Student: A tryptophan in a loop of the target, a cupin type-2 domain-containing protein from Flavobacteriales, catches my eye: it is broad and aromatic, with positively charged neighbors. What faces it?

Tutor: A 65-residue minibinder, whose first helix and following loop bring acids to that area. Both the structures and the shifts in binding we discuss are computed predictions; none is a measurement.

Student: Here is the target sequence: MIKSMISICTALLLSVTIQAQEYFNLNVLKNAAPDHNVNVHSLCSDSYESSYIIWVQDSVKPHYHAEHTELVYVLEGKGRFFIGDTSYLIKPGDYLRIPQGKIHSFKNNTENEVKVISIQTPEFKGKDRIWVEKQE
And here is the starting binder: NELEELQHEAQKFFQENDEEFDKDLDDFEEFKKTFSKYYKGEASEELIKQYFEFYKENKPLLFAF

Predicted structure:
Amino acid sequence: MIKSMISICTALLLSVTIQAQEYFNLNVLKNAAPDHNVNVHSLCSDSYESSYIIWVQDSVKPHYHAEHTELVYVLEGKGRFFIGDTSYLIKPGDYLRIPQGKIHSFKNNTENEVKVISIQTPEFKGKDRIWVEKQE
Amino acid sequence: NELEELQHEAQKFFQENDEEFDKDLDDFEEFKKTFSKYYKGEASEELIKQYFEFYKENKPLLFAF
Repeated sequence: MIKSMISICTALLLSVTIQAQEYFNLNVLKNAAPDHNVNVHSLCSDSYESSYIIWVQDSVKPHYHAEHTELVYVLEGKGRFFIGDTSYLIKPGDYLRIPQGKIHSFKNNTENEVKVISIQTPEFKGKDRIWVEKQE
Repeated sequence: NELEELQHEAQKFFQENDEEFDKDLDDFEEFKKTFSKYYKGEASEELIKQYFEFYKENKPLLFAF
């Protein structure tokens, strides 16, 4: 009788630890690669959206997404975010919507990394960054 | 561990050279030609294959920004 109850409890604990993919505390996610200009950590992805935590040390080059809307929420840090012909000095708590086809870039103007959640809709399959040829 | 170190260095390599790799390099020989242009140091064919497999499996992670 007692051994059967212990086995049931053990199985339930293992089941719970395997199923923790829908919940994240973003504050405890740390940058495992601060020596990279950009580091990306996957959160969730399905046919409707893909979400990531992104850390940026210096910059993100100008580009656009031909098939996606990107939503960005600033968790930590500051910098200048360019969308089309406009720029914004961003800080924690700021939200940006980058429409499909809109050229955007980012420059960190501080010594501290920037941490954001980035959500692309629909699913991001690893290609949809269209580079912009720079004119000096 | 060695796998984690490889993936750490590969991620850095692809993100530093993202304009050259954020595209459809699905053929190993085409990948290898591009890889050889940008990789600093010696790379055995086994190492190049490891980078190629990481690249194919992780494109969303590498280029989601």

Tutor: The tryptophan is target Trp131. Near it, binder Asp18 pairs with target Lys61 and Arg129, and binder Asp22 with Arg129. Elsewhere, binder His8 and Gln11 meet target His36, while binder Phe65 sits among target Val38, Val40 and Val60.

Student: Start with p.Glu19Asp. Glu19, in helix 1, forms a salt bridge with target Lys61 and touches Trp131. After this mutation, does the binder bind the target more or less avidly?

Tutor: Apparently neither; predicted binding looks unchanged, so the starting design remains the best design so far. Asp19 keeps both contacts and adds a backbone hydrogen bond to target Lys134. The likely reason is that the negative charge survives the shortening.

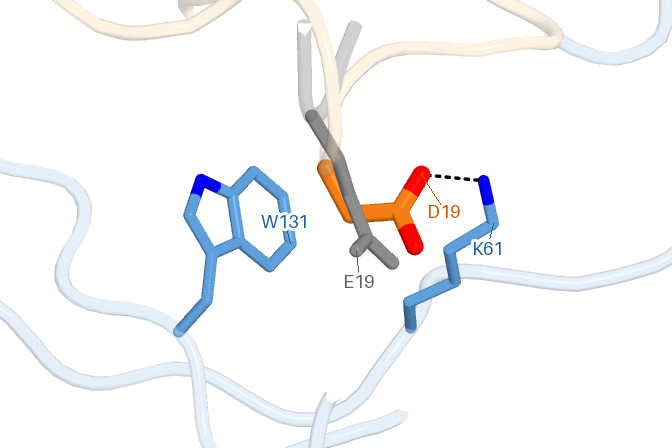
Close-up of p.Glu19Asp near target Lys61 and Trp131, with the old side chain gray, the new one orange and the target's residues blue. Throughout, dashed lines are the polar contacts of just the one model drawn; only those that persist from model to model count as bonds in the text.

Student: Next is p.Asp18Pro, also in helix 1. Asp18 bridges to target Lys61 and Arg129 and lies against Trp131. Predict the direction in which it shifts affinity.

Tutor: Downward; affinity likely drops, and the start stays in place. The model gives no trustworthy position for Pro18, so its contacts are unknown. Proline carries no charge to offer Lys61 and Arg129, which probably matters.

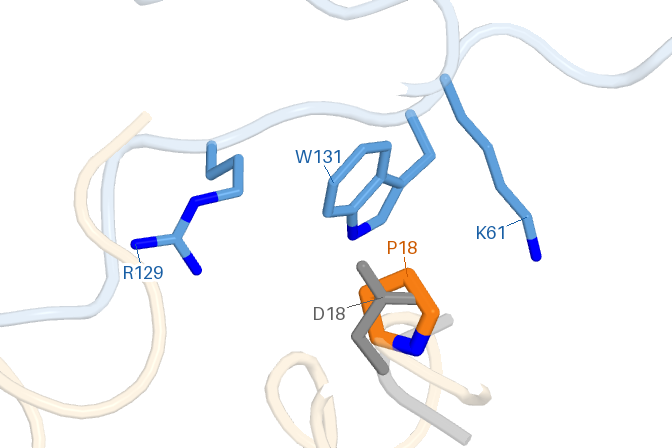
Close-up of p.Asp18Pro with target Lys61, Arg129 and Trp131.

Student: For my report, I need a short answer on p.Gln11Tyr. Gln11 rests on target His36 and hydrogen-bonds to Asn39. What is the expected effect on binding?

Tutor: Expected to diminish binding, so the start is kept. Tyr11 has no reliable modelled pose. A plausible reason is size: tyrosine is much bulkier than glutamine and loses its amide.

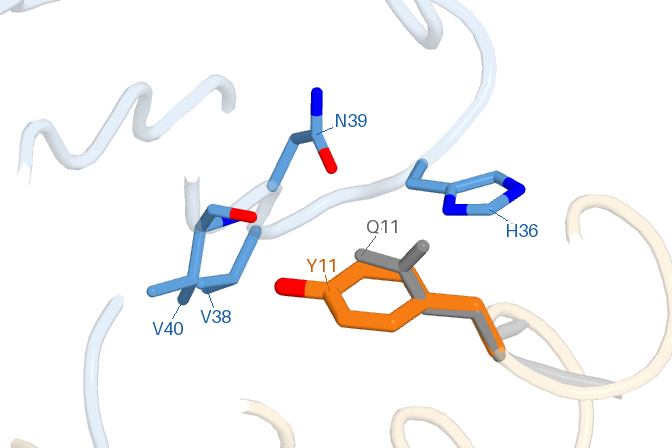
Close-up of p.Gln11Tyr, laid onto the earlier design's pose, with target His36, Val38, Asn39 and Val40.

Student: Now the tail: p.Ala64Pro. Ala64 touches target Tyr52 and Phe124. Does this mutant bind more or less avidly?

Tutor: Apparently neither; predicted binding looks unchanged, and the start still leads. Pro64 moves to target Val38, Val60 and Trp131, with a backbone hydrogen bond to Arg129. Meanwhile, binder Asp18 loses its bridge to Arg129, and binder Leu61 loses Val40 and His41. Gains and losses may roughly cancel.

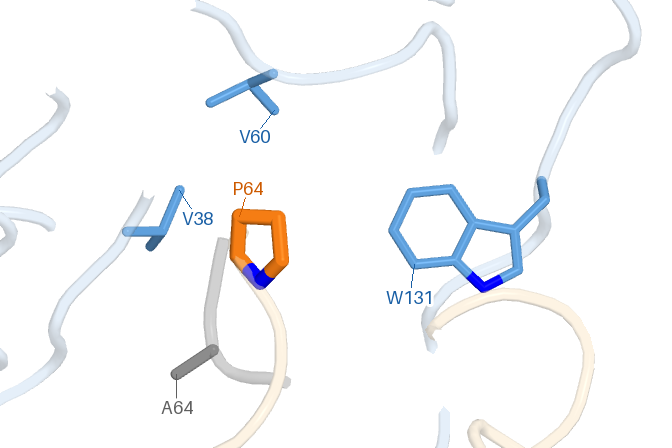
Close-up of p.Ala64Pro, with the old binder laid onto the new pose, near target Val38, Val60 and Trp131.

Student: Take a double mutant, p.His8Arg + p.Asp18Gln. His8 packs against target Ala33 and His36 and hydrogen-bonds to Asp35 and His36; Asp18 has the contacts we covered. Which way does affinity move?

Tutor: Downward, and by a large predicted margin; the start is retained. Neither new side chain is placed confidently. Gln18 lacks the acid's charge, a likely handicap beside Lys61 and Arg129, but the pair doesn't show how much each mutation contributes.

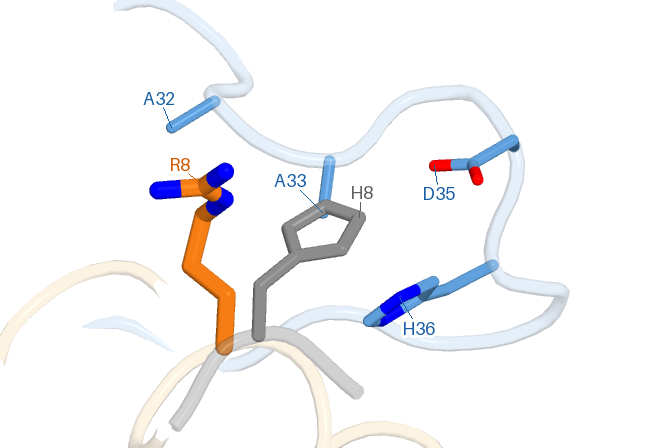
Close-up of p.His8Arg with target Ala32, Ala33, Asp35 and His36.

Student: And p.Asp18Tyr + p.Phe65Val? Phe65 nestles against target Val38, Val40, Val60 and Arg129, and its backbone bonds to His63 and Arg129. What is the expected effect?

Tutor: Expected to diminish binding; the start remains the reference. Neither replacement has a dependable pose. Tyr18 gives up the negative charge and Val65 fills less space than phenylalanine, so either could contribute.

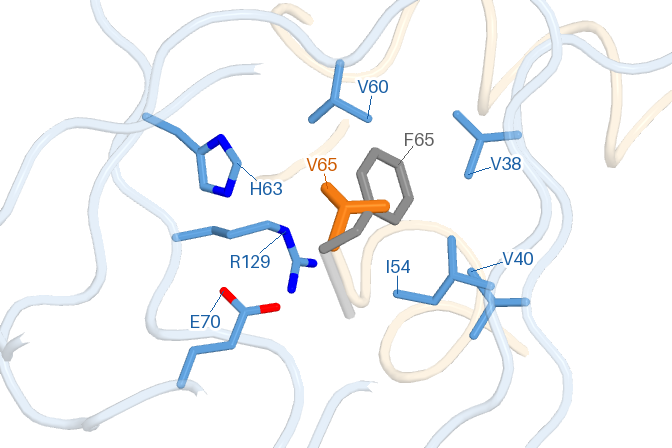
Close-up of p.Phe65Val with target Val38, Val40, Ile54, Val60, His63, Glu70 and Arg129.

Student: Consider p.His8Phe alone, which replaces the histidine that bonds to target Asp35 and His36. More or less avidly?

Tutor: Less avidly, it seems, and by a wide predicted margin, so the start holds. Phe8's position is uncertain. Phenylalanine is aromatic too, but its side chain cannot hydrogen-bond, which probably costs it here.

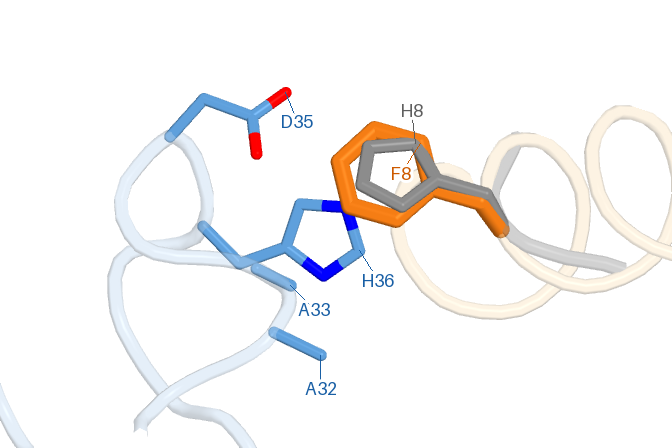
Close-up of p.His8Phe, laid onto the earlier design's pose, with target Ala32, Ala33, Asp35 and His36.

Student: Then p.Lys12Ser + p.Asp22Tyr. Lys12 lies against target His36; Asp22, in the loop after helix 1, forms a salt bridge with Arg129. Predict the direction.

Tutor: Downward; affinity likely drops, and the start is unchanged as the best design so far. The model is unsure of both new residues. Losing Asp22's charge opposite Arg129 is a reasonable suspect, though the two mutations aren't separated.

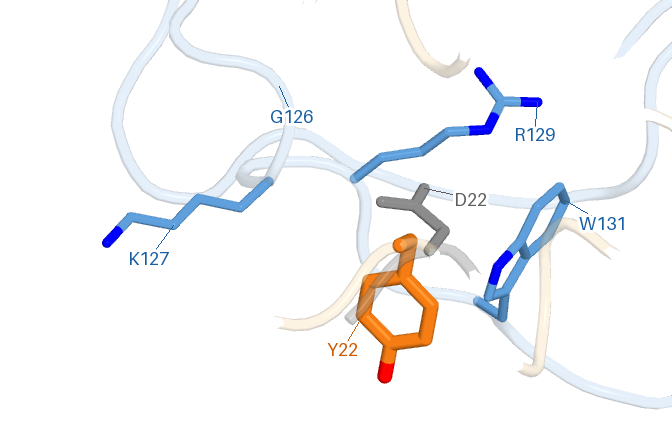
Close-up of p.Asp22Tyr with target Gly126, Lys127, Arg129 and Trp131.

Student: Back to position 18 with p.Asp18Glu, where the aspartate bridges to target Lys61 and Arg129 and touches Trp131. What should I report?

Tutor: Expected to have no effect; the start is still the one to beat. Glu18 keeps the Arg129 bridge and the Trp131 contact but not the Lys61 bridge, while binder Asp22 now touches Trp131. Keeping the negative charge probably explains the tolerance.

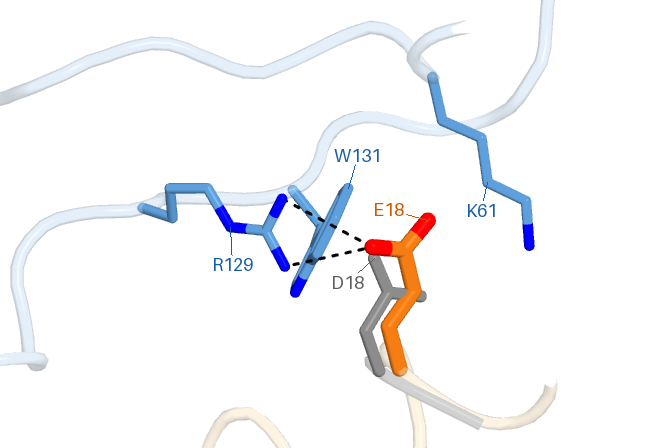
Close-up of p.Asp18Glu with target Lys61, Arg129 and Trp131.

Student: What about p.Asp22Tyr + p.Phe65Glu, which changes both the partner of target Arg129 and the aromatic ring among the valines? Does it bind more or less avidly?

Tutor: Less avidly, it seems, with a large predicted loss; the start stays. Neither residue settles into a credible pose. A charged Glu65 likely suits a greasy patch poorly, but Tyr22 may share the blame.

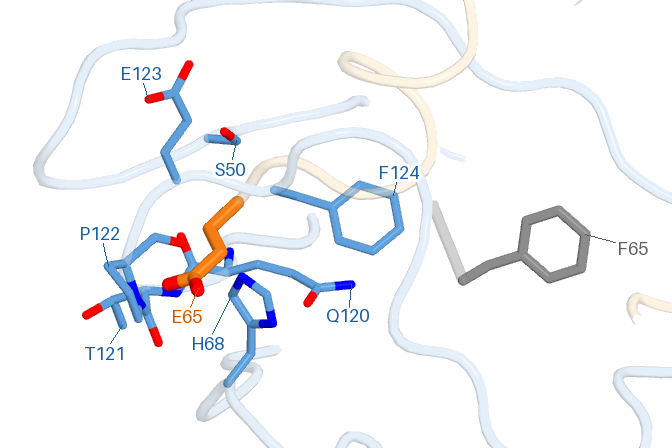
Close-up of p.Phe65Glu, laid onto the earlier design's pose, with target Ser50, His68, Gln120, Thr121, Pro122, Glu123 and Phe124.

Student: Try p.Lys12Arg, where the lysine only packs against target His36. Which way?

Tutor: Upward; affinity likely rises, and this mutant becomes the best design so far. Arg12 still touches His36 and adds a salt bridge to target Asp35, plus a side-chain hydrogen bond to that residue's backbone. Those additions plausibly account for the gain.

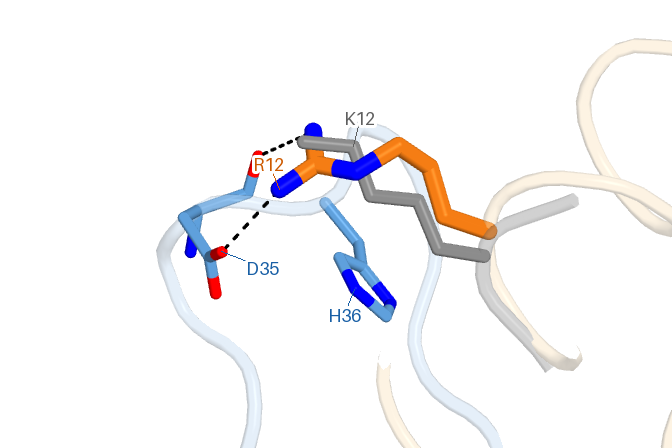
Close-up of p.Lys12Arg with target Asp35 and His36.

Student: With Arg12 kept, add p.Glu19Asp + p.Leu61Lys. Glu19 pairs with target Lys61 and touches Trp131; binder Leu61, in helix 3, touches target Val40, His41 and Ser42. What effect is expected?

Tutor: Expected to enhance binding, by a large margin; both mutations join Arg12 in the best design so far. Asp19 keeps its contacts, while binder Lys61 keeps only Val40. Binder Gln11 gains a hydrogen bond to His36, and Asp22 one to Trp131. Asp19 alone looked neutral in the start, which hints at Lys61, but the contacts don't clearly explain the size of the gain.

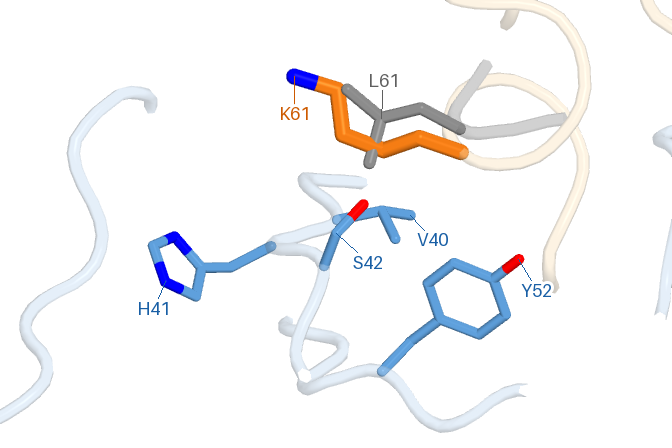
Close-up of p.Leu61Lys with target Val40, His41, Ser42 and Tyr52.

Student: On that background comes p.Gln15Leu + p.Asp22Gly. Gln15 makes only faint contact with target His36, Val38 and Val40; Asp22 bridges to Arg129 and bonds to Trp131. More or less avidly?

Tutor: Less avidly, it seems, and by a lot; the triple mutant stays ahead. Leu15 just grazes Val38, and Gly22 retains only weak contact with Gly126, Lys127 and Arg129. Glycine has no side chain to replace the lost acid, a likely cause, though Leu15 isn't ruled out.

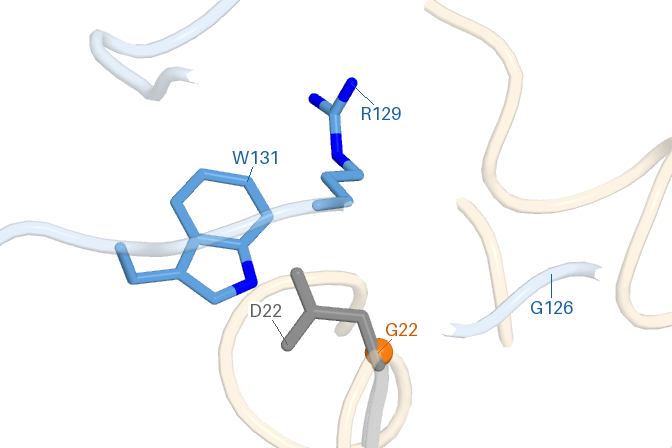
Close-up of p.Asp22Gly with target Gly126, Arg129 and Trp131.

Student: Now p.His8Asn + p.Arg12Leu, replacing the histidine at target Asp35 and His36 and the arginine paired with Asp35. Predict the direction.

Tutor: Downward, with a large predicted drop; the best design so far is unchanged. Both new poses are unreliable. Leu12 cannot pair with Asp35's charge, which probably hurts, but Asn8's share is unknown.

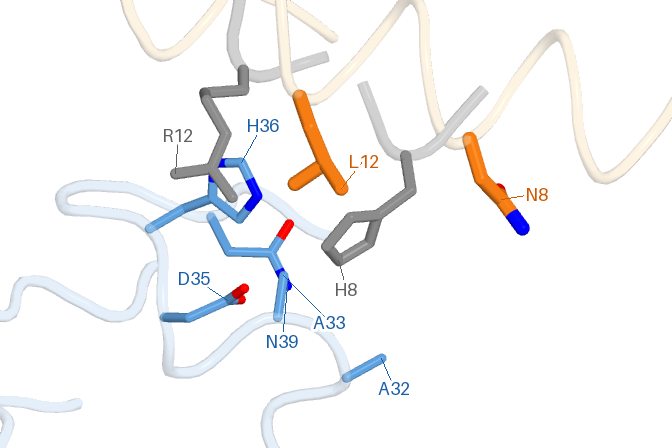
Close-up of p.His8Asn and p.Arg12Leu with target Ala32, Ala33, Asp35, His36 and Asn39.

Student: Next, p.Asp18Tyr + p.Asp22Glu. Both aspartates bridge to target Arg129 and touch Trp131, and Asp18 also pairs with Lys61. What goes in the report?

Tutor: Expected to diminish binding strongly, so nothing is carried forward. Tyr18 still touches Trp131 but has no salt bridge. Glu22 keeps its bridge to Arg129, touches Lys127 and reaches the backbone of Asp128 and Arg129. Binder Asp19 loses its Lys61 bridge. The missing charge at position 18 is the likelier culprit, though not an isolated one.

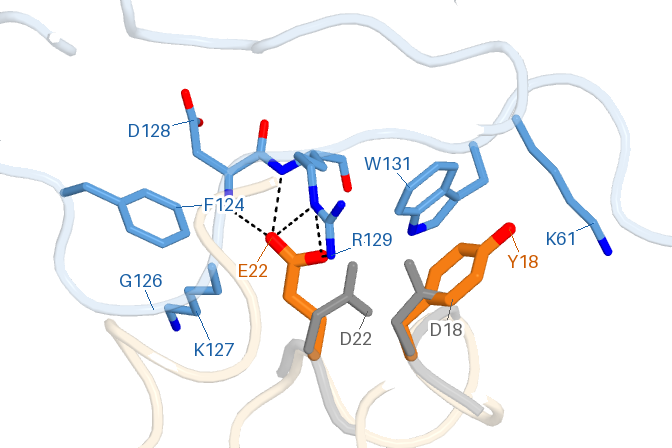
Close-up of p.Asp22Glu and p.Asp18Tyr with target Lys61, Phe124, Gly126, Lys127, Asp128, Arg129 and Trp131.

Student: How about p.Arg12Val + p.Lys59Tyr? Arg12 pairs with target Asp35 and touches His36; Lys59, in helix 3, packs against Gly126. Does binding tighten or loosen?

Tutor: It loosens, it seems, by a large predicted margin; Arg12 and Lys59 stay. Neither substitute is confidently placed. Val12 has no charge for Asp35, a probable weakness, while Tyr59's effect can't be separated.

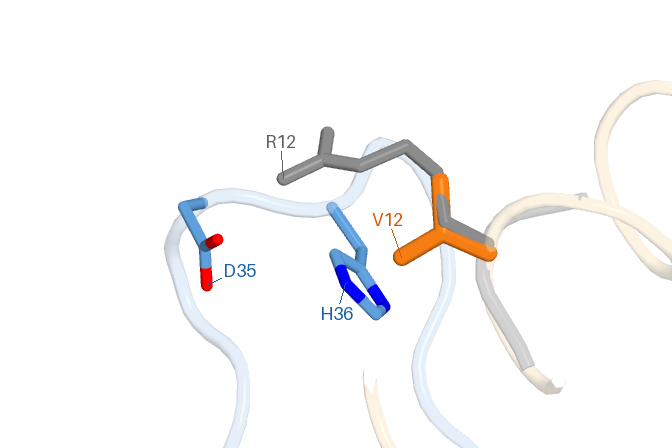
Close-up of p.Arg12Val, laid onto the earlier design's pose, with target Asp35 and His36.

Student: Then p.Lys23Tyr, in the loop, where the lysine makes slight contact with target Gly126 and Lys127. Which direction?

Tutor: Downward; affinity likely drops, and Lys23 is kept. Tyr23 only brushes Lys127. Binder Glu9 now lies near target Asp35, and like charges repel, but that may not be the whole story; the local contacts explain little.

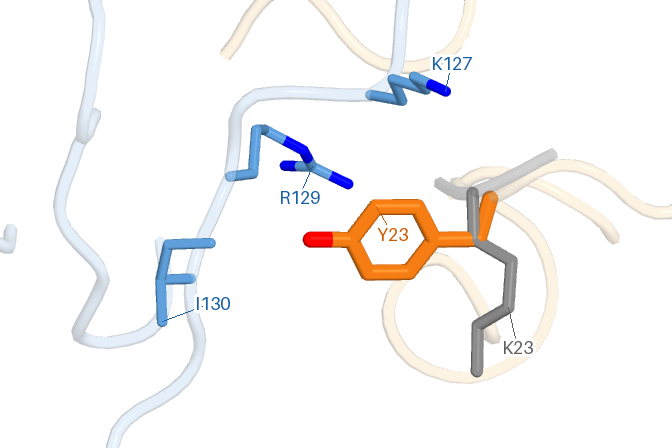
Close-up of p.Lys23Tyr with target Lys127, Arg129 and Ile130.

Student: And p.Gln11Glu + p.Asp18Glu? Gln11 hydrogen-bonds to target His36 and Asn39; Asp18 bridges to Lys61 and Arg129. What is the expected effect?

Tutor: Expected to diminish binding, and strongly, so the best design so far stands. Neither glutamate has a firm pose. Glu18 alone was neutral in the start, so suspicion falls on Glu11, which swaps a neutral amide for a charge; the background differs, so that remains tentative.

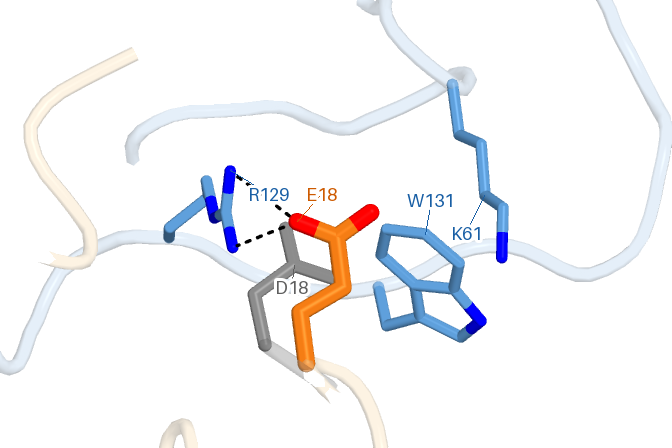
Close-up of p.Asp18Glu with target Lys61, Arg129 and Trp131.

Student: Which design is best overall?

Tutor: The start plus p.Lys12Arg + p.Glu19Asp + p.Leu61Lys, with far stronger predicted binding than the start. Its sequence: NELEELQHEAQRFFQENDDEFDKDLDDFEEFKKTFSKYYKGEASEELIKQYFEFYKENKPKLFAF

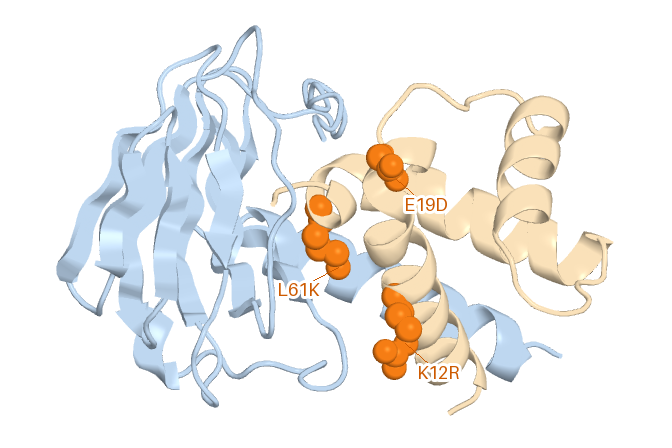
The whole final complex, with the target pale blue, the binder pale orange and the side chains that differ from the start shown as orange spheres.

Student: So what does this target want from a binder?

Tutor: The predictions favor matching its charges. Opposite target Lys61 and Arg129, position 18 needs an acid: aspartate or glutamate serves, while the uncharged replacements all accompany losses. Position 19 also accepts either acid. At 22, aspartate is the safest choice, though its replacements were only tested in pairs. Opposite target Asp35, position 12 favors arginine over lysine; serine, leucine and valine appear only in losing pairs.

Around target His36, keep His8 and Gln11. Phenylalanine at 8 and tyrosine at 11 each look harmful alone, so neither an aromatic ring nor extra bulk is enough there. Among target Val38, Ile54 and Val60, keep Phe65; smaller valine and charged glutamate both coincide with losses, again in pairs.

Lysine at 61 accompanies the largest gain, without a clear explanation. Proline at 64 is tolerated, and Lys23 is best left alone even though its contacts are slight. Above all, avoid removing acids near Lys61 and Arg129, or the positive charge facing Asp35.